The target is a glyoxalase/bleomycin resistance protein/dioxygenase.

Target sequence: MGVRVAQRFVAVDDHERALAFYRDVLGLEVRQDHTFEGLRWVALGSSGQPDADIVLQSLVVYPETSPADQQALAELLAKGLLPGLVFRTEDCDATFAHLRAGGATVVQEPTDQPWGVRDCAFRDPAGNALRFSQFRRPRGDTSDGGGSAEPHFHNHRPLQDGTDDRSQEPD

Starting minibinder sequence: MTKAERIAELERKLVRLKAQKDNYVARALAEGSSTAERDISDMRQFYRLVKGNIEARIARVEAE

This is the structural model for those sequences.
Amino acid sequence: MGVRVAQRFVAVDDHERALAFYRDVLGLEVRQDHTFEGLRWVALGSSGQPDADIVLQSLVVYPETSPADQQALAELLAKGLLPGLVFRTEDCDATFAHLRAGGATVVQEPTDQPWGVRDCAFRDPAGNALRFSQFRRPRGDTSDGGGSAEPHFHNHRPLQDGTDDRSQEPD
Amino acid sequence: MTKAERIAELERKLVRLKAQKDNYVARALAEGSSTAERDISDMRQFYRLVKGNIEARIARVEAE
């Protein structure tokens, strides 16, 4: 079965502020920008992933969201409690320095993780958690007699898959 | 506004939304860029989401 992730929705409260980060600082390419009466849908992507988009989407676009639900979602977004994104980078330190110089809010400086990545974390302008991860060789001893190279995961792996563009709850 | 007037306004939004989608699709086909298929698919996804939002609002007004 050849299923691939095509789009991941990211909830935003202000598309122009979000674009200042995702397009202007992070350098993603705007592929689509549609608006109908206050509802906006912006697709962005990396030139290295022509078939996969991040979609910046208004909290209020989902058809089953009541005004109370919209307010609750906005509160969770501002607190950073909605699902975030993990990006791969070839150079975590360079990515960190670039994003920091661009004014992004730092959550975690570059750190070597015991499961073999070097990563850092930021918040986007709406409050979404973003992580930038570089694959690295494991640093410590992992000999445990099992022969497996992948022991166990700690709670530093915010893996969030959104393959259905209508069922993903924006944060 | 009455229920009927509120529903009529939302139905007019559906008409405008469909016109926006149809015009976009027609222009994309006429231009024939290498990305036309994706561009049209993305517009149709946007249309589907906003249409669903408006239809849900109509249903809520009808249920009042």
């Amino acid at each position: 079965m050849g299923v691939r992730v095509a789009q991941r929705f990211v909830a935003v409260d202000d598309h122009e502020r979000a674009l200042a980060f995702y397009r202007d600082v992070l350098g993603l390419e705007v592929r689509q920008d549609h608006t109908f009466e206050g509802l906006r849908w912006v697709a962005l992507g990396s030139s290295g992933q022509p078939d996969a988009d991040i979609v910046l989407q208004s909290l209020v676009v989902y058809p089953e969201t009541s005004p109370a639900d919209q307010q609750a979602l906005a509160e969770l977004l501002a607190k950073g409690l909605l699902p975030g994104l993990v990006f791969r980078t070839e150079d975590c330190d360079a990515t960190f320095a670039h994003l920091r110089a661009g004014g992004a809010t730092v959550v975690q400086e570059p750190t070597d993780q015991p499961w073999g990545v070097r990563d850092c974390a930021f918040r986007d302008p709406a409050g979404n958690a973003l992580r930038f991860s570089q694959f690295r060789r494991p640093r410590g001893d992992t000999s445990d007699g099992g022969g497996s190279a992948e022991p166990h995961f700690h709670n530093h792996r915010p893996l969030q898959d959104g393959t259905d563009d209508r069922s993903q709850e924006p944060d | 506004m009455t229920k009927a007037e509120r529903i009529a306004e939302l139905e007019r939004k559906l008409v405008r939304l469909k016109a926006q989608k149809d015009n976009y699709v027609a222009r994309a086909l006429a231009e024939g860029s290498s990305t036309a298929e994706r561009d049209i698919s993305d517009m149709r996804q946007f249309y589907r989401l906003v249409k669903g939002n408006i239809e849900a609002r109509i249903a809520r007004v009808e249920a009042e």

All structures and binding outcomes here are computed predictions, with no affinity measurements behind them.

## Variant 1

The first edits were K13E, F46Q and A56L. On binder helix 1, K13 touched target F36 and formed a salt bridge with E37. On helix 2, F46 lay against target H34, T35, F36 and W41, and A56 against P63.

Predicted binding was greatly reduced, and the variant could not be placed reliably. Losing a central aromatic ring and putting a negative charge near E37 may both have hurt.

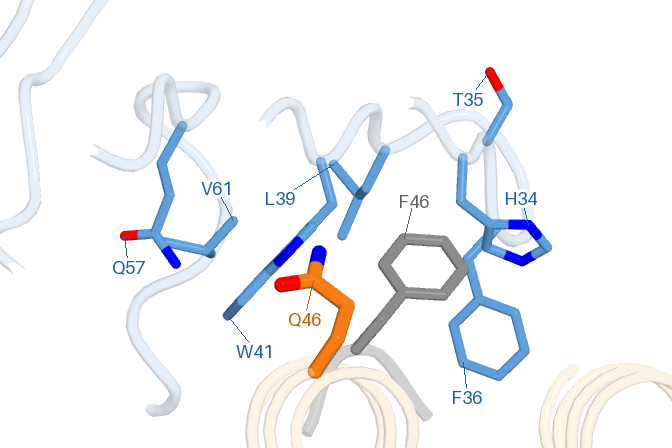
F46Q beside target H34, F36 and W41, with the old side chain gray, the new one orange and target residues blue. Dashes in these pictures mark polar contacts in a single prediction; only those that persist from model to model count as bonds in the text.

## Variant 2

L17F and I54M were applied to the starting design, in which L17 rested on target F36 and I54 only grazed it.

This variant ranked worse. F17 kept the F36 contact, while M54 reached both F36 and E37. These added contacts did not explain the decline.

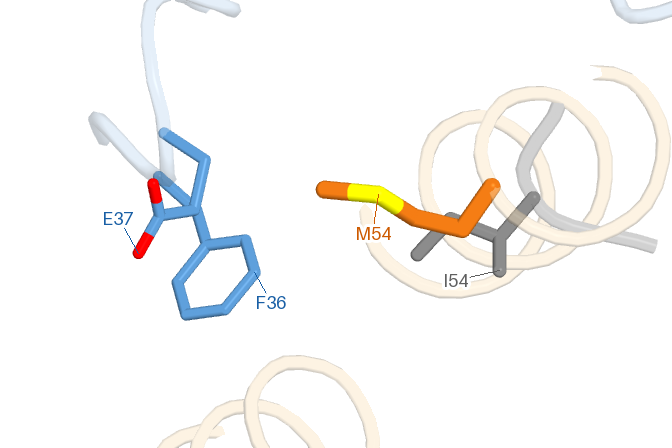
I54M near target F36 and E37.

## Variant 3

D42E, F46V and L49K all changed helix 2. D42 hydrogen-bonded to target Q7 and touched Q32 and W41, close to the like-charged target D53. F46 occupied the aromatic patch, and L49 brushed target W41, Q57 and V61.

The edits were predicted to weaken binding severely, leaving no dependable pose. Valine probably covered too little of the patch, and lysine brought charge to a largely nonpolar surface.

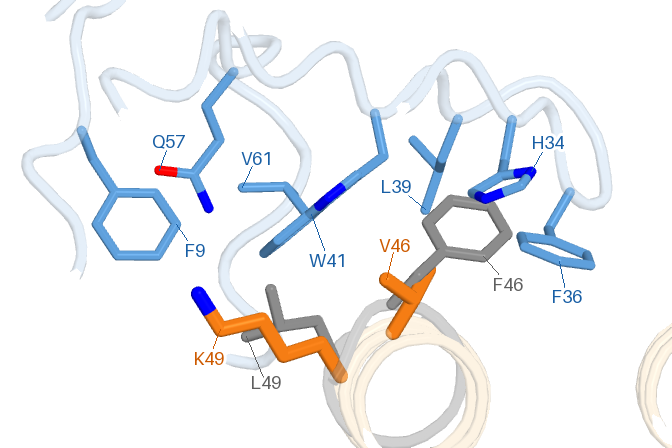
F46V and L49K among target F36, W41 and V61.

## Variant 4

V50W and A56L enlarged two helix 2 residues: V50 sat against target F36 and L39, and A56 against P63.

The pair was expected to reduce affinity, and its placement was uncertain. Either larger side chain may have crowded a spot where the helix lay close to the target. The starting design remained the best design so far.

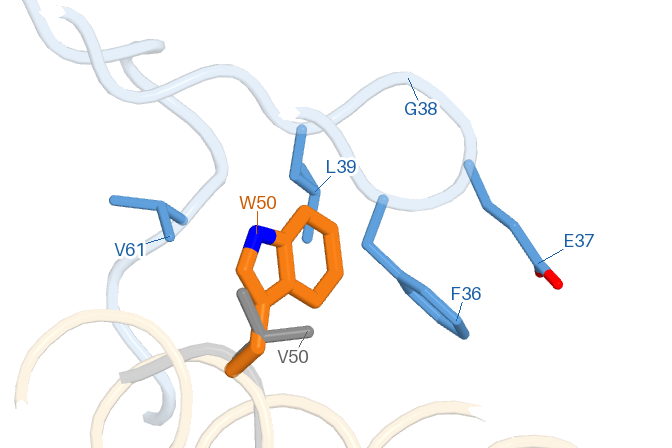
V50W near target F36 and L39, with the variant overlaid on the earlier design's pose.

## Variant 5

Next came R38H, F46Y and R60E. The binder's R38 and R60 hydrogen-bonded to the target backbone at P50 and P63 respectively, with R38 also near target R31. F46 lay between them along helix 2, on the aromatic patch.

The variant ranked much worse, and no reliable binding mode emerged. Tyrosine's hydroxyl may have been awkward to bury, but replacing both arginines could also account for the result.

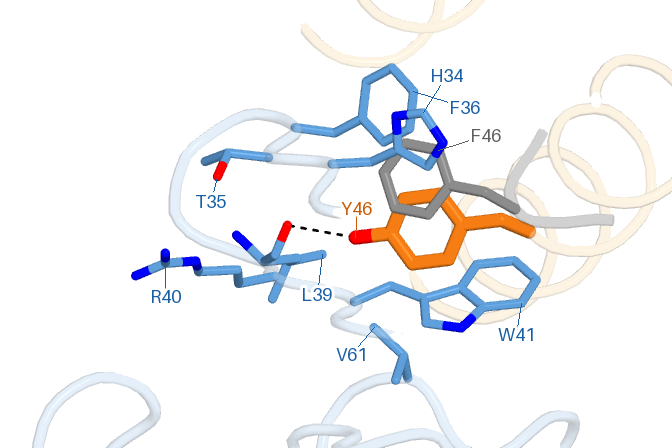
F46Y beside target H34, F36 and W41.

## Variant 6

This variant combined R16K, D42S and L49M. R16, on helix 1, touched target F36 and paired with E37. D42 bonded to target Q7 near the acidic D53, and L49 made only glancing contacts.

Predicted binding was improved, making this the best design so far. S42 hydrogen-bonded to target W41, M49 settled against W41, Q57 and V61, and K16 kept F36 but lacked the salt bridge in this model. Relief of repulsion from D53 and better nonpolar coverage were plausible reasons, although no edit was isolated.

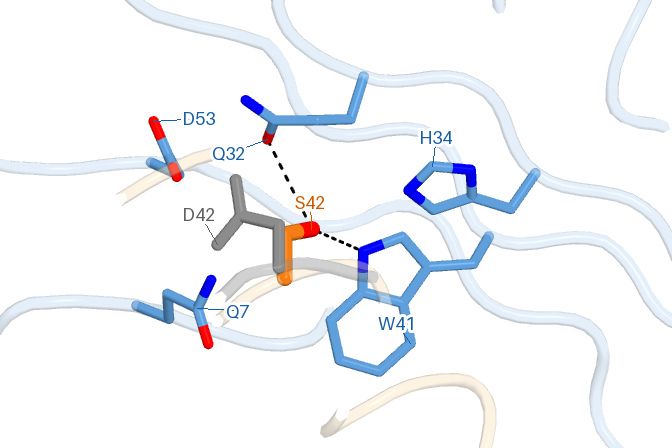
D42S among target Q32, W41 and D53.

## Variant 7

M43L, F46V and N53Q were made on the new design, whose M43 touched target H34, F46 the aromatic patch, and N53 target P63.

A steep loss of affinity was predicted, with no trustworthy pose. As in variant 3, valine may have left the flat target rings poorly covered.

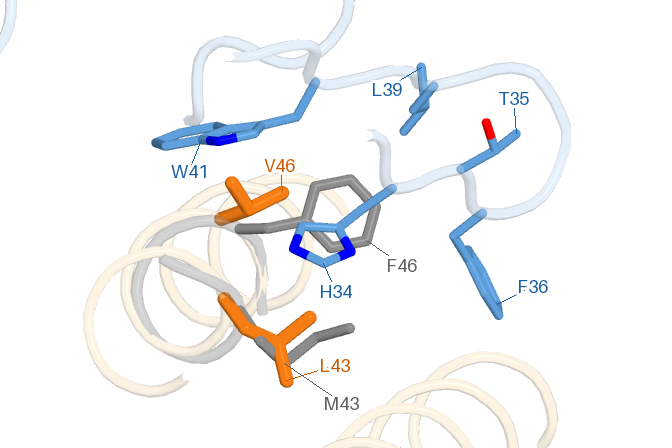
F46V and M43L near target H34, F36 and W41, with the variant overlaid on the earlier design's pose.

## Variant 8

The edits were Q20D, F46L and G52V. Q20, on helix 1, hydrogen-bonded to the backbone of target T35. F46 spanned target H34, T35, F36 and W41, and G52 skimmed P63.

Together they were predicted to diminish binding sharply. D20 touched F36 but lost the hydrogen bond, L46 lost T35, and V52 found no lasting partner. The binder's K13 and K16 also left F36, suggesting a looser grip on that part of the target.

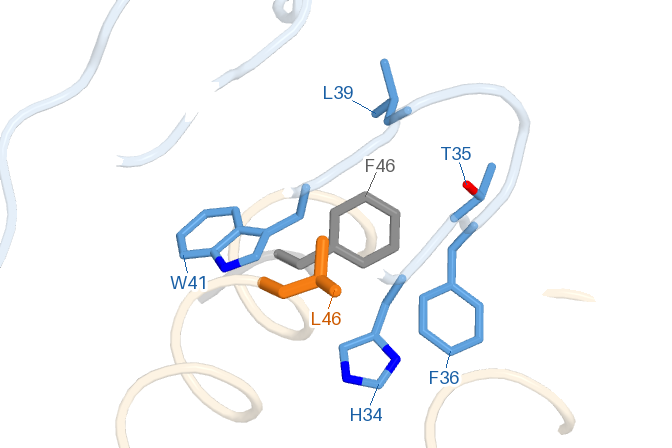
L46, from the F46L edit, near target H34, T35, F36 and W41.

## Variant 9

K13P accompanied M43L and F46N. K13 touched target F36 and formed a salt bridge with E37, while M43 and F46 shared target H34.

Predicted binding fell greatly, and the binder's position was unresolved. Proline may have disturbed helix 1, and the small, polar asparagine was probably a poor substitute for a ring.

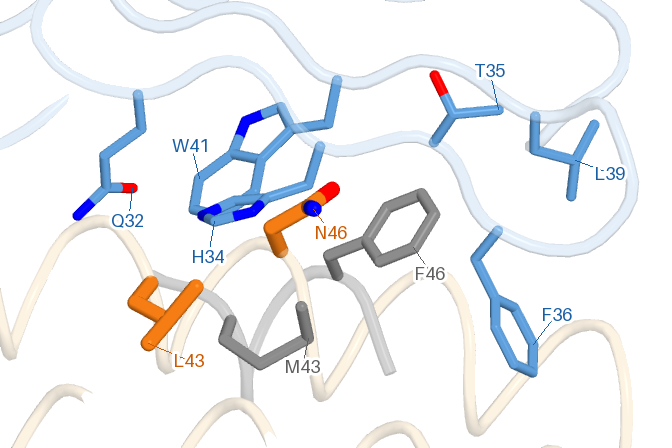
F46N and M43L beside target H34, F36 and W41.

## Variant 10

G52A and N53Y changed neighbors on helix 2, facing a target loop. G52 had slight contact with target P63, and N53 rested against it.

These edits were expected to enhance affinity and were carried forward. A52 now met P63, Y53 spread across target L39, V60 and V61, and binder S42 gained a hydrogen bond to H34. Tyrosine probably covered more nonpolar surface, while alanine may also have steadied the helix.

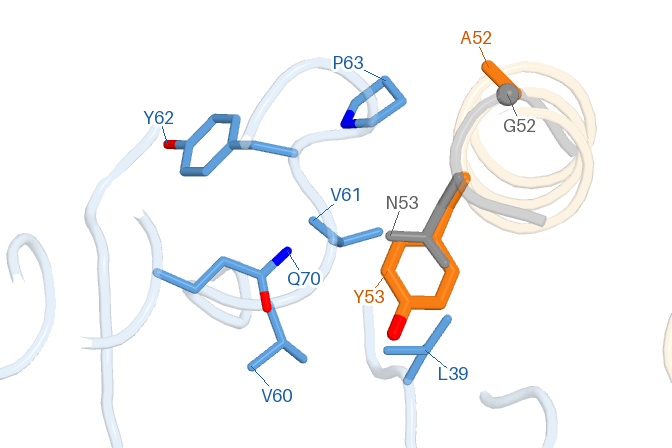
N53Y and G52A beside target L39, V60, V61 and P63.

## Variant 11

S42D, A56K and R60N followed. S42 hydrogen-bonded to target Q32, H34 and W41, A56 touched P63, and R60 lightly brushed P63 and T65.

The result ranked far below the best design so far. D42 traded three hydrogen-bond partners for target Q7 and again sat near target D53, so repulsion probably contributed. K56 and N60 also had little or no hold on the loop.

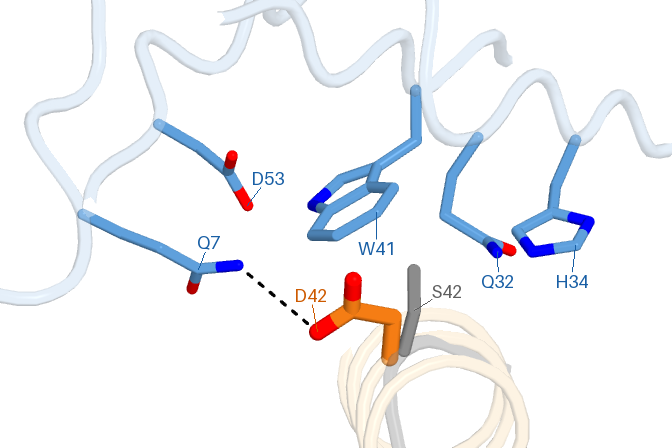
S42D near target Q7, Q32, W41 and D53.

## Variant 12

Y24D replaced a helix 1 ring lying on target H34, and S42Y replaced the serine bonded to target Q32, H34 and W41.

Predicted binding was essentially unchanged, and neither edit was kept. D24 had no persistent contact, whereas Y42 touched target Q32 and A43 and hydrogen-bonded to D53. Position 42 evidently had room for a ring, whose gains may have offset the losses.

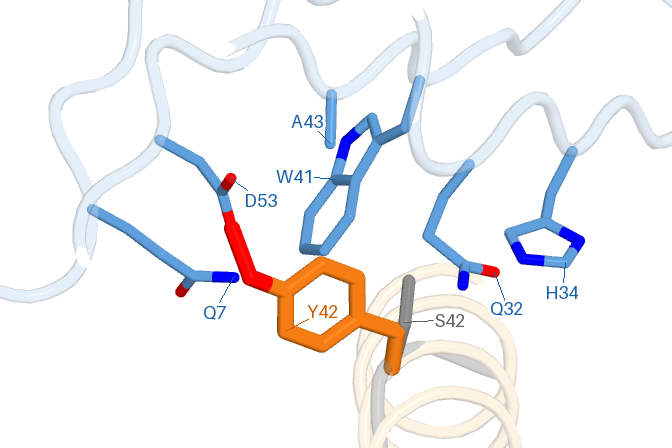
S42Y among target Q32, A43 and D53.

## Variant 13

K13A was paired with S42T. K13 contacted target F36 and E37, and S42 had its three hydrogen-bond partners.

This combination was predicted to weaken binding. A13 retained only F36, and T42 touched Q32 without those hydrogen bonds. Neither binder position 13 nor 16 now paired with target E37, so lost polar interactions at both sites were a likely cause.

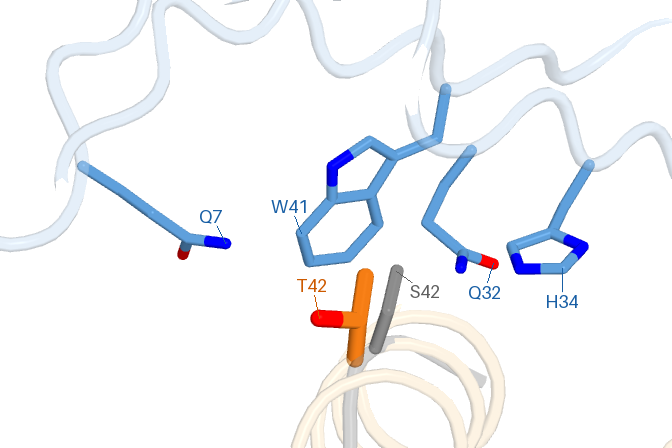
S42T beside target Q32, H34 and W41.

## Variant 14

S42H changed the same serine, and M49L replaced the methionine lying against target W41, Q57 and V61.

The variant ranked about level with variant 10, which stayed the best design so far. H42 hydrogen-bonded to target W41 and D53, and L49 kept methionine's partners. Histidine seemed to offer a comparable alternative to the serine's bonding pattern.

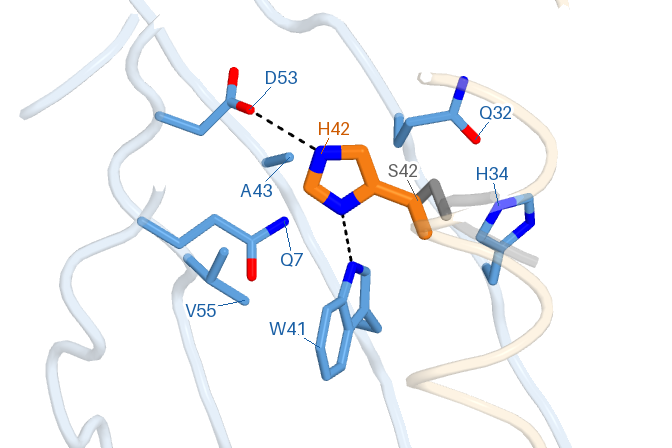
S42H near target Q7, Q32, W41 and D53.

## Variant 15

K16R restored the original arginine, and R57Q changed a helix 2 residue with no lasting target contact. In the best design so far, K16 touched target F36 and formed a salt bridge with E37.

The pair was predicted to boost binding, and both edits were retained. R16 had the same partners, and Q57 stayed off the target. Binder M43 gained a backbone hydrogen bond to target H34, while K13 lost its salt bridge. The contacts gave no clear explanation for the gain.

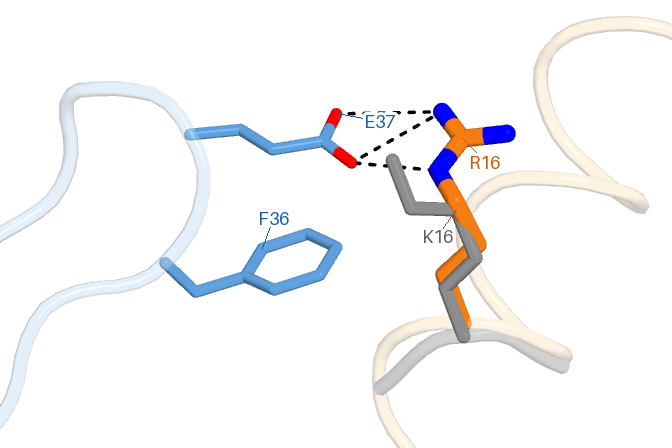
K16R beside target F36 and E37.

## Variant 16

Q20R, S42H and Y53R were added to variant 15. Q20 met target T35 and F36, S42 bonded to target Q32, H34 and W41, and Y53 covered target L39, V60 and V61.

Predicted binding was reduced. R20 preserved its contacts, and H42 bonded to target Q7, W41 and D53. R53 bonded to the V60 backbone but lost V61. Since histidine had been tolerated earlier, losing the tyrosine was a plausible cause.

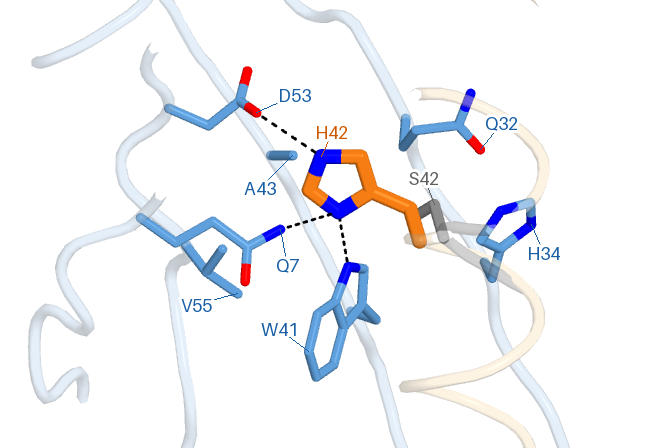
S42H among target Q7, Q32, W41 and D53.

## Variant 17

R16F, R38L and D39N altered three charged binder residues. R16 paired with target E37, R38 bonded to the P50 backbone near target R31, and D39 hydrogen-bonded to Q32.

Expected affinity dropped markedly. F16 kept only F36, L38 lay against target D51, and N39 hardly reached R31 or Q32. Giving up three polar interactions probably outweighed any relief of repulsion from R31.

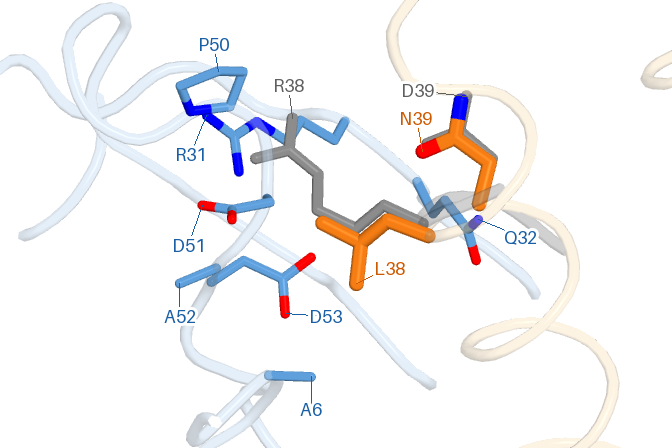
R38L and D39N near target R31, Q32, P50 and D51, with the old binder overlaid on the new pose.

## Variant 18

This variant carried L17F, D39T and M43Y. L17 rested on target F36, D39 bonded to Q32, and M43 both touched H34 and bonded to it through the backbone.

It ranked worse than the best design so far. F17 and Y43 kept their side-chain contacts, but the backbone bond disappeared, and neither T39 nor S42 bonded to Q32. A weakened hydrogen-bond network may have been responsible.

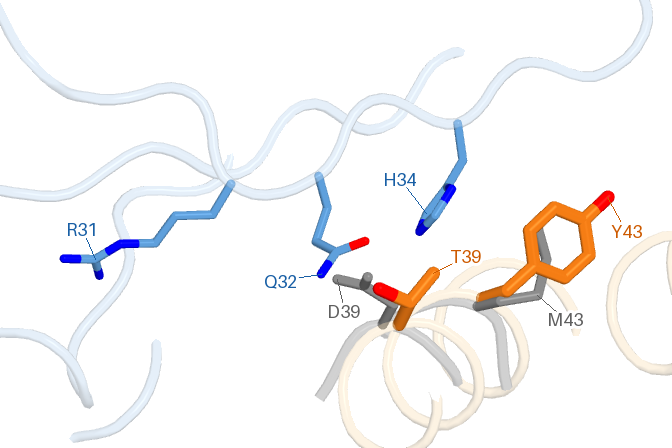
D39T and M43Y beside target R31, Q32 and H34.

## Variant 19

S42N and Y53R replaced the serine at target Q32, H34 and W41 and the tyrosine over target L39, V60 and V61.

The edits were predicted to diminish binding greatly. N42 bonded instead to target Q7 and D53, while R53 touched L39 and P63 but left both valines. As in variant 16, arginine seemed less suited to this nonpolar surface, though asparagine may have shared the blame.

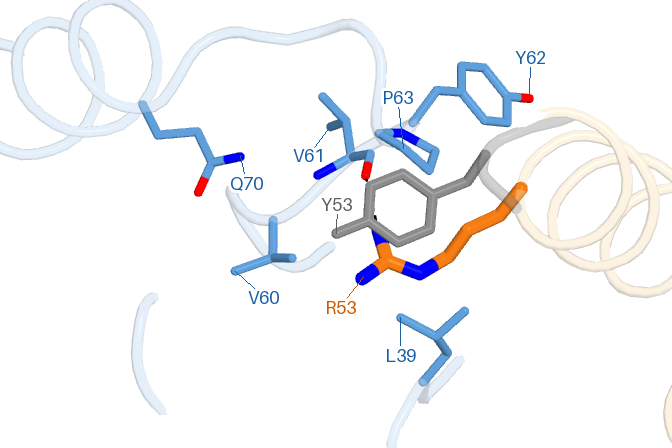
Y53R near target L39, V60, V61 and P63.

## The overall best design

Variant 15 ranked best overall and far better than the start, with a confidently predicted interface. Its net edits were D42S, L49M, G52A, N53Y and R57Q.

Final sequence: MTKAERIAELERKLVRLKAQKDNYVARALAEGSSTAERDISSMRQFYRMVKAYIEAQIARVEAE

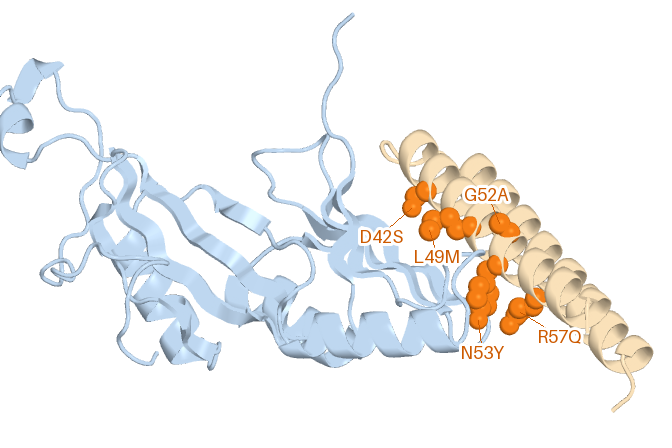
The final complex, with the target pale blue, the binder pale orange and side chains differing from the start as orange spheres.

## What the predictions favor

The predictions favored phenylalanine at binder position 46, against target H34, F36 and W41. Every variant replacing it ranked far worse, although each carried other edits. Around it, they favored methionine at 43, methionine or leucine at 49, valine at 50, tyrosine at 53 over target L39, V60 and V61, and alanines at 52 and 56 against P63.

At binder position 42, they favored an uncharged hydrogen-bonding side chain: serine, with histidine and tyrosine apparently tolerated, though variants with threonine or asparagine fared worse. The best design also kept R16 at target E37, L17 on F36, Q20 at the T35 backbone, D39 at Q32, and R38 and R60 bonded to loop backbones.

The predictions argued against an acid at 42, near target D53, and against arginine at 53, extra bulk at 50 or 56, and stripping away these polar contacts. Because edits always came in groups, each preference remains an inference.